How can a small protein grip a helical surface where charged, polar and greasy side chains lie close together? It has to cover the hydrocarbon while leaving the polar groups with partners or with water. That is the problem posed here by an arsenate reductase from Bacteroidota, for a minibinder of 65 residues. All structures and binding effects below come from computation, and none is an experimental result.

Target sequence: MHLRNEELTLLYNANNSRDRQTLAMAMTITSHINKQEVNSVNISGTMFRLMVDRLQTDPKRLLNKADLEYQRIHRGSEYNTAIWLEAIKRRPELLRAPVAMYRGKAIICDTPTSIFRLVGPASATA

Starting binder: MEKKEKKKFIKILKKYGFSDEEELEGLFKLFKKYKRGEISFSEGFDIAMPDSKSRKKAAKEIKKL

Here is the predicted structure of the unmutated complex.
């Protein structure tokens, strides 16, 4: 399966204003955005697994630990990306922050401008 | 001309709660794309507001620029 390196993939909750702000910031980077919206039926399990694999931080940080569903999926078990994705689909609020992948690097976007870390400090975008 | 337009744009967004300079710069880049016809207004300016009333008010002000 070949994924396009020029495409920015964004996993986000469109009902969350901070997540929508992150999408807006992503649009300043590129017009080629693969939108993985958690309320949509089109969420790719393969893409989710790839994004988790490319994170350079603890993947548990994807999840909202205050959500009741978090406790149910973590009791007595190792993390499992398929279980996590299904839980997020049932309760989009379980996704703590957007996840972005661009050119083989993935980050958790704790703020809308976090996404600029995928392209560095360059001001070449106009 | 762009400096005046940018100042007006930023003033509007600060009125609706934006204060992060990097965020404001990014949003102005989206405004320019909208003016060039590269994106729709909803893609650029509906998205950041916490509720639909703020989005409508901000949209009205930005469209007057």
């Amino acid at each position: 399966m070949h994924l396009r390196n020029e495409e920015l993939t964004l996993l986000y909750n469109a009902n969350n204003s901070r997540d929508r702000q992150t999408l807006a910031m992503a649009m300043t980077i590129t017009s080629h955005i693969n939108k993985q919206e958690v309320n949509s039926v089109n969420i790719s399990g393969t893409m989710f697994r790839l994004m988790v694999d490319r994170l350079q931080t603890d993947p548990k940080r994807l999840l909202n630990k205050a959500d009741l569903e978090y406790q149910r999926i973590h009791r007595g078990s190792e993390y499992n990306t398929a279980i996590w994705l299904e839980a997020i689909k049932r309760r989009p609020e379980l996704l703590r922050a957007p996840v972005a992948m661009y050119r083989g690097k993935a980050i958790i976007c704790d703020t809308p401008t976090s996404i600029f870390r995928l392209v560095g400090p360059a001001s070449a975008t106009a | 001309m762009e400096k005046k337009e940018k100042k007006k744009f930023i003033k509007i967004l600060k009125k609706y709660g934006f204060s992060d300079e990097e965020e404001l710069e990014g949003l102005f880049k989206l405004f320019k794309k909208y003016k060039r016809g590269e994106i729709s207004f909803s893609e650029g300016f509906d998205i950041a507001m916490p509720d639909s009333k703020s989005r409508k008010k901000a949209a009205k002000e930005i469209k007057k620029l």

The starting design has no reliably modelled position on the target. It is our running best until a design outranks it.

Q: What happens with Leu27→Ile/Arg55→Gln, in the binder's second and fourth helices?

A: The pair is predicted to impair binding. One mutation moves a branch closer to the backbone and the other removes a positive charge. Neither design docks convincingly, so contacts cannot explain the difference.

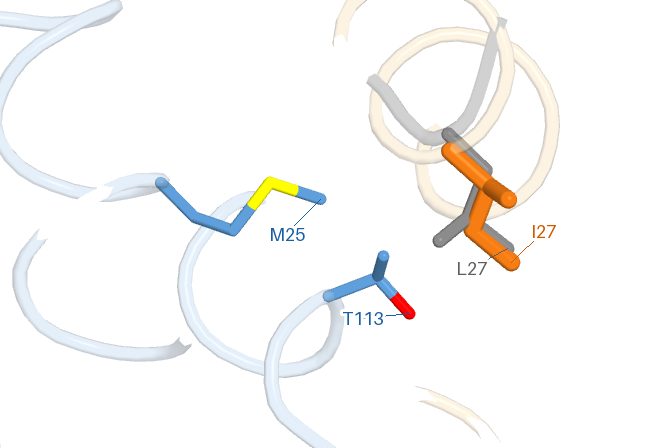
Leu27→Ile near target Met25 and Thr113, with the old binder laid onto the new pose; old side chains are gray, new ones orange and target residues blue. Each close-up shows one of several predicted models, with close polar atoms joined by dashes; some don't hold up in repeat predictions, and the text doesn't count them.

Q: What about Tyr34→Trp/Gly44→Ala, in the second and third helices?

A: This is predicted to improve binding, and both mutations enter the running best. The binder now has a defined pose, although neither new residue touches the target steadily. Alanine favors a helix more than glycine does, and tryptophan offers a larger ring, so either may help by steadying the fold.

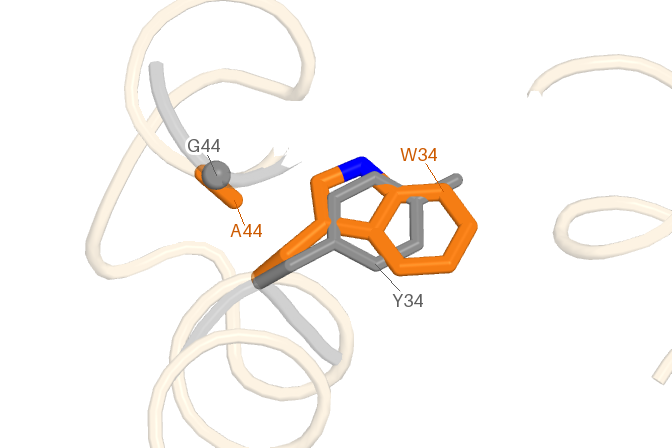
Gly44→Ala and Tyr34→Trp, with no target residue close enough to be drawn.

Q: How does Lys29→Glu/Ile47→Thr fare?

A: It is expected to reduce affinity sharply. Binder Lys29 only grazes target Thr28, but Ile47, in the third helix, rests against target Arg20 and Leu23 and makes a backbone hydrogen bond to Arg20. The variant's pose is uncertain. Smaller, more polar threonine may cover that patch poorly, though the charge reversal could also matter.

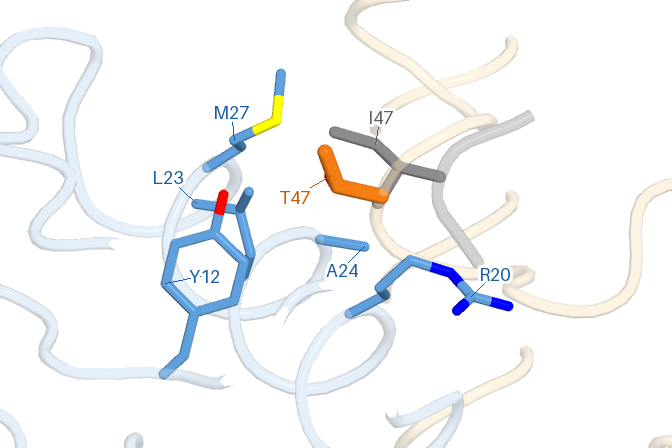
Ile47→Thr overlaid on the earlier pose, near target Arg20, Leu23 and Ala24.

Q: What does Met49→Phe/Pro50→Lys do, where the third helix gives way to a loop?

A: The change is predicted to be damaging. In the running best, Met49 makes a backbone hydrogen bond to target Arg20, and Pro50 brushes target Ser17 and Arg20. The mutations bring a rigid ring, a freer backbone and a positive charge, but with no dependable pose we cannot tell which matters.

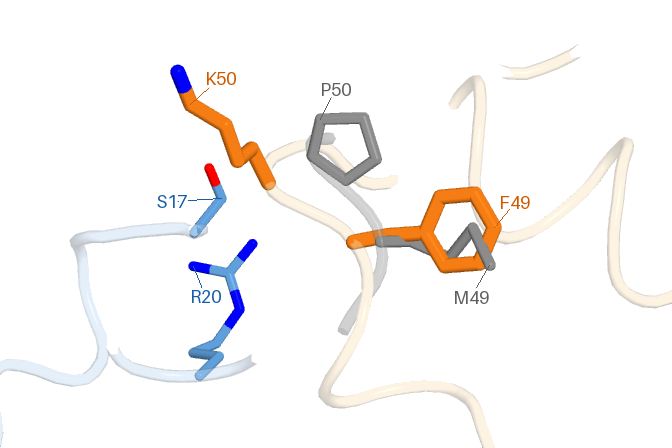
Pro50→Lys and Met49→Phe overlaid on the earlier pose, beside target Ser17 and Arg20.

Q: And Ser54→Ala/Arg55→Phe, in the fourth helix?

A: Binding is predicted to be severely impaired. Two polar side chains become nonpolar, and the docking becomes unreliable. Neither original residue has a lasting contact with the target, so the interface offers no explanation.

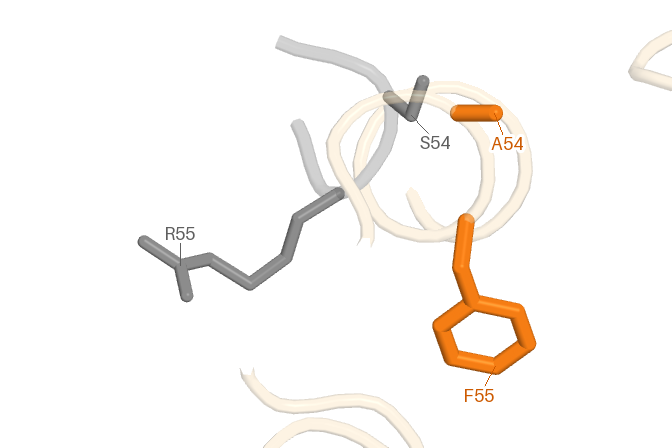
Arg55→Phe and Ser54→Ala overlaid on the earlier pose, with no target residue close enough to be drawn.

Q: What follows from Leu27→Phe/Ile39→Leu?

A: A large drop in affinity is expected. Binder Leu27 lies against target Met25, and Ile39, in a loop, against target Met27. Both replacements remain hydrophobic, yet the pose is no longer secure, which suggests that shape matters at one or both positions.

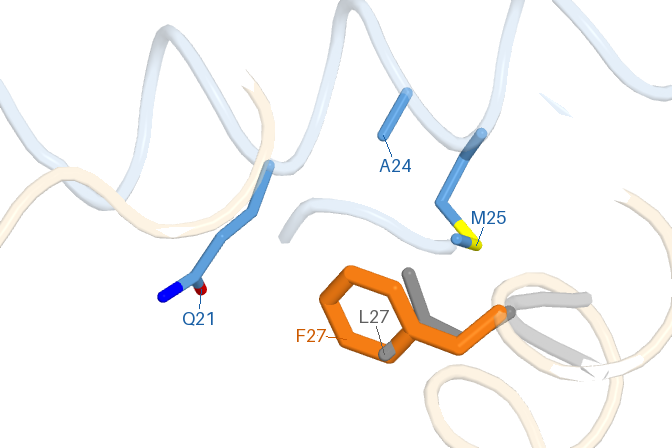
Leu27→Phe overlaid on the earlier pose, near target Gln21, Ala24 and Met25.

Q: What of Met49→Phe/Pro50→Lys/Lys53→Glu?

A: This is predicted to be highly damaging. Positions 49 and 50 again change beside target Arg20, while the added charge reversal falls on a fourth-helix residue with no steady target contact. No trustworthy pose emerges, and the contacts do not account for the deeper loss.

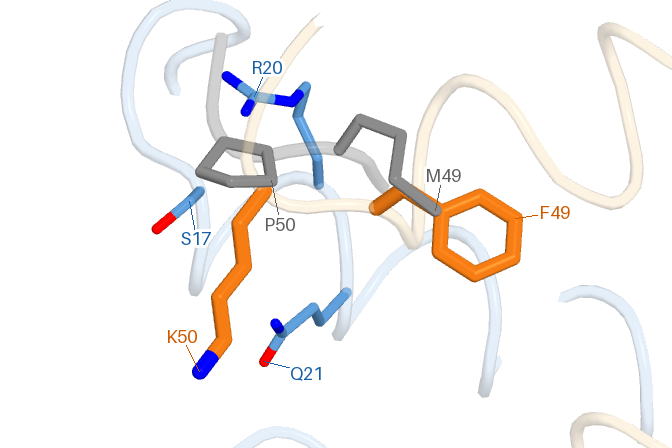
Pro50→Lys and Met49→Phe near target Ser17, Arg20 and Gln21.

Q: Suppose the design is Lys7→Glu/Met49→Phe/Pro50→Lys?

A: It is predicted to impair binding greatly. Binder Lys7 sits in the first helix and does not engage the target consistently, so any effect of reversing its charge is probably indirect. The contacts that positions 49 and 50 make with target Arg20 can no longer be placed.

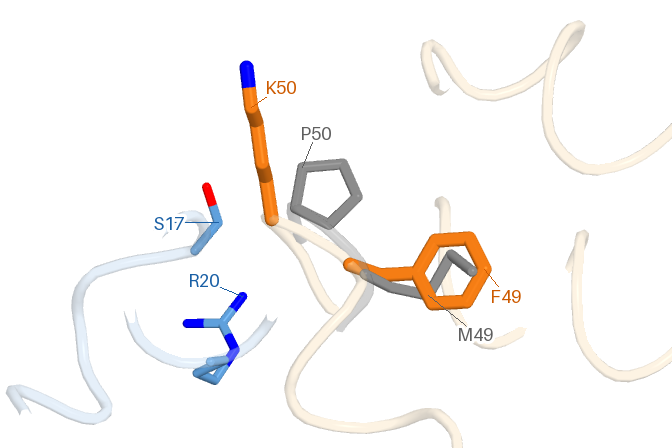
Pro50→Lys and Met49→Phe overlaid on the earlier pose, next to target Ser17 and Arg20.

Q: How about Asp20→Lys/Ile39→Val, both in binder loops?

A: Affinity is expected to fall steeply. Asp20 lightly touches target Thr113, and Ile39 meets target Met27. Valine may cover that methionine less well, and lysine reverses a charge at the edge of the interface. The variant has no settled pose to help separate these effects.

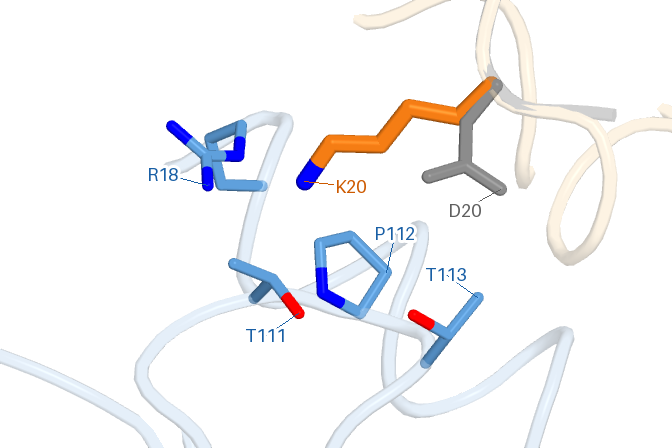
Asp20→Lys overlaid on the earlier pose, near target Arg18, Pro112 and Thr113.

Q: What comes of Gly26→Val/Ala48→Asn/Pro50→Tyr?

A: The trio is predicted to be very damaging. Binder Gly26 skims target Met25 and Thr28, Ala48 nestles against Gln21, and Pro50 lies at the fringe by Ser17 and Arg20. Every replacement is larger, so crowding could explain why the pose dissolves. Valine and asparagine are also weaker helix formers than alanine.

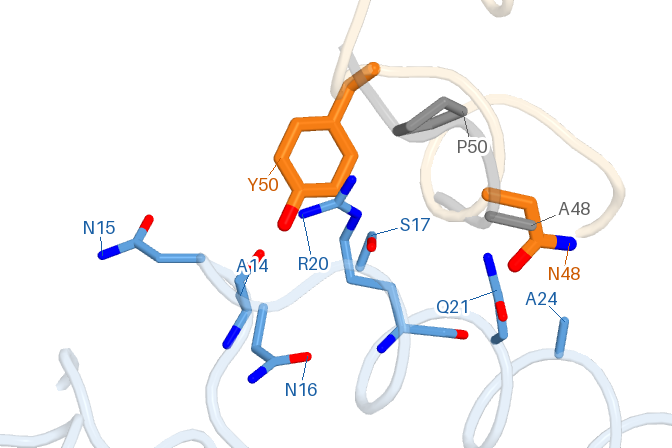
Pro50→Tyr and Ala48→Asn overlaid on the earlier pose, near target Ser17, Arg20 and Gln21.

Q: Where does Leu30→Ile/Ile47→Asn/Pro50→Lys leave us?

A: It is expected to reduce affinity greatly. Binder Leu30 spans target Ala24, Met27 and Thr28, and isoleucine would reshape that fit. Asparagine puts a polar amide where Ile47 meets target Leu23, and Pro50 changes beside Arg20. Disturbed nonpolar packing is a plausible cause, though the new docking is too uncertain to show it.

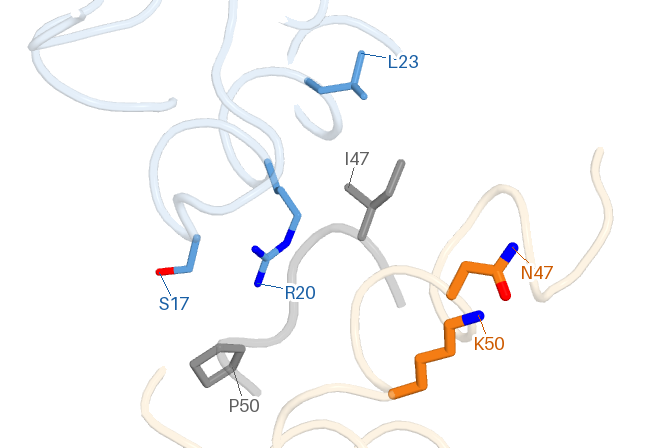
Ile47→Asn and Pro50→Lys overlaid on the earlier pose, near target Ser17, Arg20 and Leu23.

Q: What is the effect of Glu43→Asp/Pro50→Leu?

A: A major impairment of binding is predicted. Binder Glu43, in the third helix, only brushes target Met27, and Pro50 is similarly peripheral. Such light contacts hardly explain losing the pose, although aspartate's lower helix propensity might contribute.

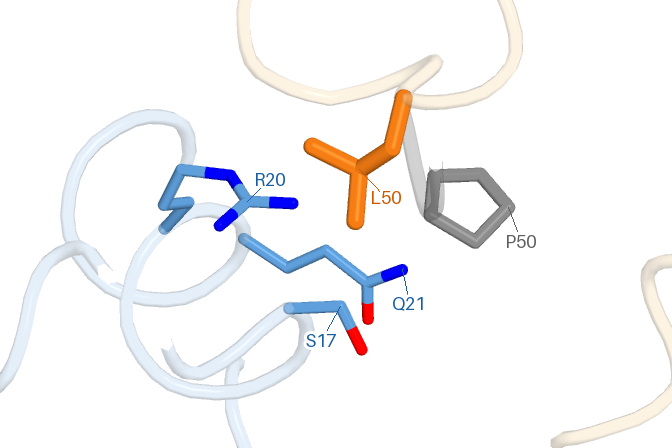
Pro50→Leu near target Ser17, Arg20 and Gln21.

Q: What happens with Leu27→Asp/Lys33→Val/Ala48→Gln?

A: These are predicted to be strongly damaging, and the binder's placement becomes doubtful. Aspartate would press a charge against target Met25, where leucine offers hydrocarbon. Glutamine adds bulk in Ala48's place against target Gln21, and valine shortens a side chain that just reaches target Met27. Any of these could contribute.

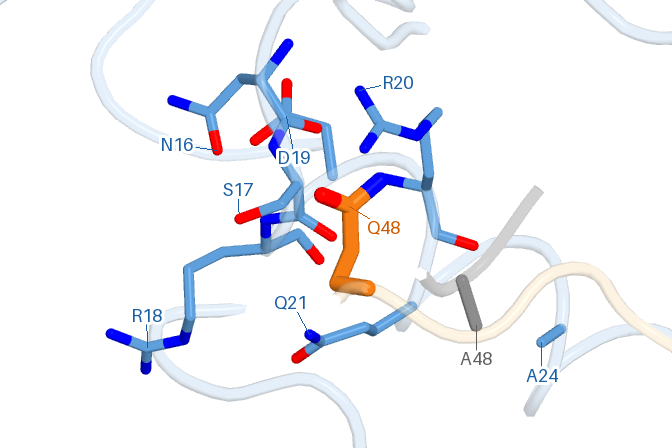
Ala48→Gln overlaid on the earlier pose, near target Ser17, Arg20, Gln21 and Ala24.

Q: And with Glu23→Lys/Glu43→Asn/Pro50→Ser?

A: Much lower affinity is expected. Binder Glu23, in the second helix, leans on target Met25 and Pro112, whereas Glu43 and Pro50 make only glancing contacts. The mutations make the binder considerably more positive, which may suit an arginine-bearing surface poorly, but there is no firm pose to confirm this.

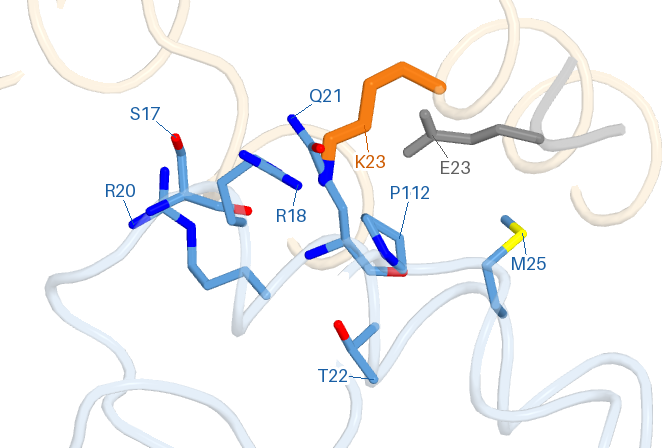
Glu23→Lys overlaid on the earlier pose, near target Gln21, Met25 and Pro112.

Q: How does Gly26→Ala/Lys29→Gln/Ile47→Met compare?

A: It is predicted to impair binding. Gly26 and Lys29 both graze target Thr28, while Ile47 sits against Arg20 and Leu23. Methionine keeps position 47 hydrophobic but is unbranched and flexible, and may fit less snugly. The pose is unresolved, and no single mutation can be blamed.

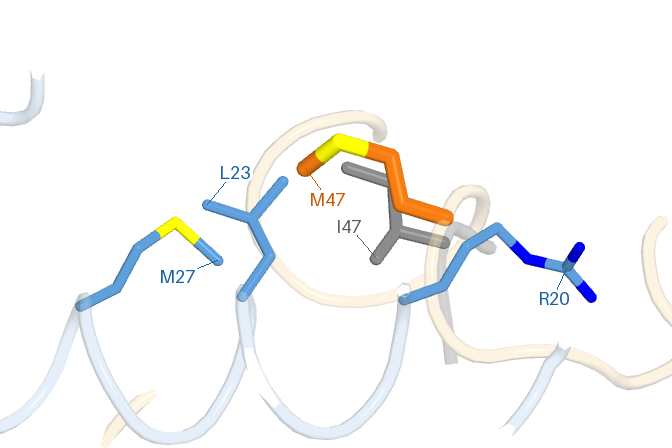
Ile47→Met near target Arg20, Leu23 and Met27.

Q: What about Met49→Phe/Pro50→Lys/Arg55→Phe?

A: This is predicted to be highly advantageous, and all three mutations join the running best. Position 49 trades its backbone hydrogen bond to target Arg20 for packing against Gln21. Lys50 lies along Arg20, despite their like charges. Elsewhere, binder Asp51 gains a salt bridge with Arg20, which may offset that repulsion, Glu22 gains a hydrogen bond to target Thr113, and Lys29 settles against Thr28. Binder Phe18 gives up its packing with Gln21, and Glu23 its packing with Met25 and Pro112.

Met49→Phe/Pro50→Lys alone is predicted to be damaging, so Arg55→Phe makes the difference in this background. Yet Phe55 has no steady target contact, and it fares badly when paired with Ser54→Ala. The mutations seem to depend on one another, perhaps through how the binder folds and presents its loop.

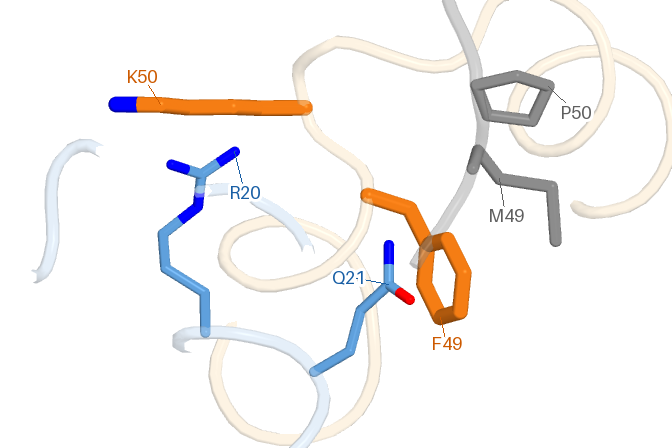
Pro50→Lys and Met49→Phe by target Arg20 and Gln21, with the old binder laid onto the new pose.

Q: What does Glu22→Arg/Glu23→Asp/Phe49→Met do?

A: It is expected to reduce affinity drastically, and the pose becomes indefinite. Binder Glu22 hydrogen-bonds to target Thr113 and rests against it and Phe116, and a long, positive arginine is unlikely to reproduce that fit. Methionine removes the ring lying against target Gln21, while Glu23 has only faint contacts to lose.

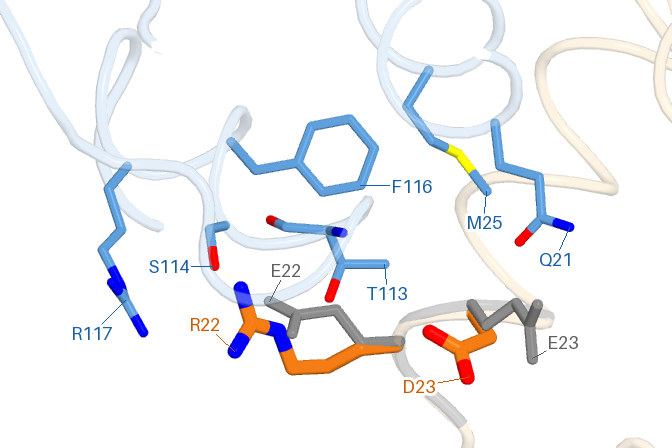
Glu22→Arg and Glu23→Asp overlaid on the earlier pose, near target Met25, Thr113 and Phe116.

Q: What is the result of Glu22→Gly/Leu27→Ile/Ala44→Trp?

A: Binding is predicted to be badly impaired, with no credible docking. Glycine deletes the side chain that engages target Thr113 and Phe116. Isoleucine alters the fit against target Met25, and tryptophan may be too bulky where Ala44 just touches target Ala24. Their separate costs are unknown.

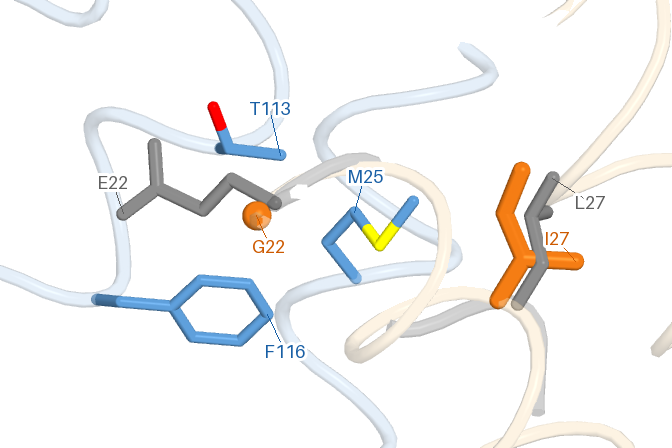
Glu22→Gly and Leu27→Ile overlaid on the earlier pose, near target Met25, Thr113 and Phe116.

The best design overall carries Tyr34→Trp/Gly44→Ala/Met49→Phe/Pro50→Lys/Arg55→Phe. It is predicted to bind far better than the start, with a confidently modelled interface.

Final binder: MEKKEKKKFIKILKKYGFSDEEELEGLFKLFKKWKRGEISFSEAFDIAFKDSKSFKKAAKEIKKL

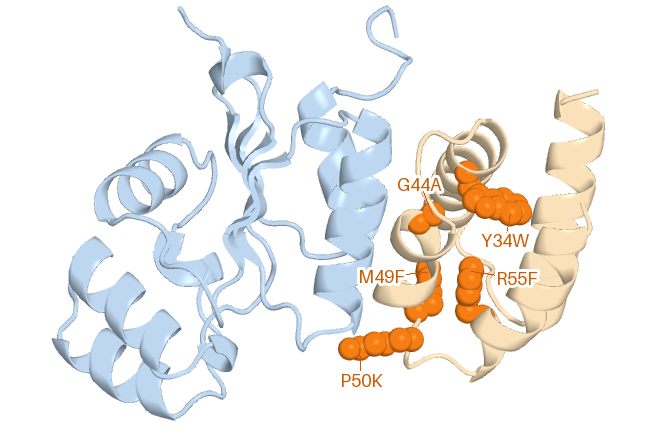
The whole final complex, target pale blue and binder pale orange, with side chains that differ from the start as orange spheres.

So what does this target want? The predictions favor a second helix with an acidic hydrogen-bond acceptor, Glu22, at target Thr113 and Phe116, and leucines at 27 and 30 covering target Met25, Ala24 and Thr28. The long chains of Lys29 and Lys33 also flank Thr28. Around target Arg20 and Gln21, they favor Ile47 and a small Ala48, both making backbone hydrogen bonds, then aromatic Phe49 against Gln21, and Lys50 along Arg20 with acidic Asp51 pairing with that arginine. Trp34, Ala44 and Phe55 belong to the favored combination despite little direct contact.

The predictions disfavor designs that replace Glu22, reshape the leucines, put polar residues at 27 or 47, enlarge 44 or 48, or introduce Phe49 and Lys50 without Phe55. Because every design changes several residues at once, these preferences are firmer for the combinations than for any single position.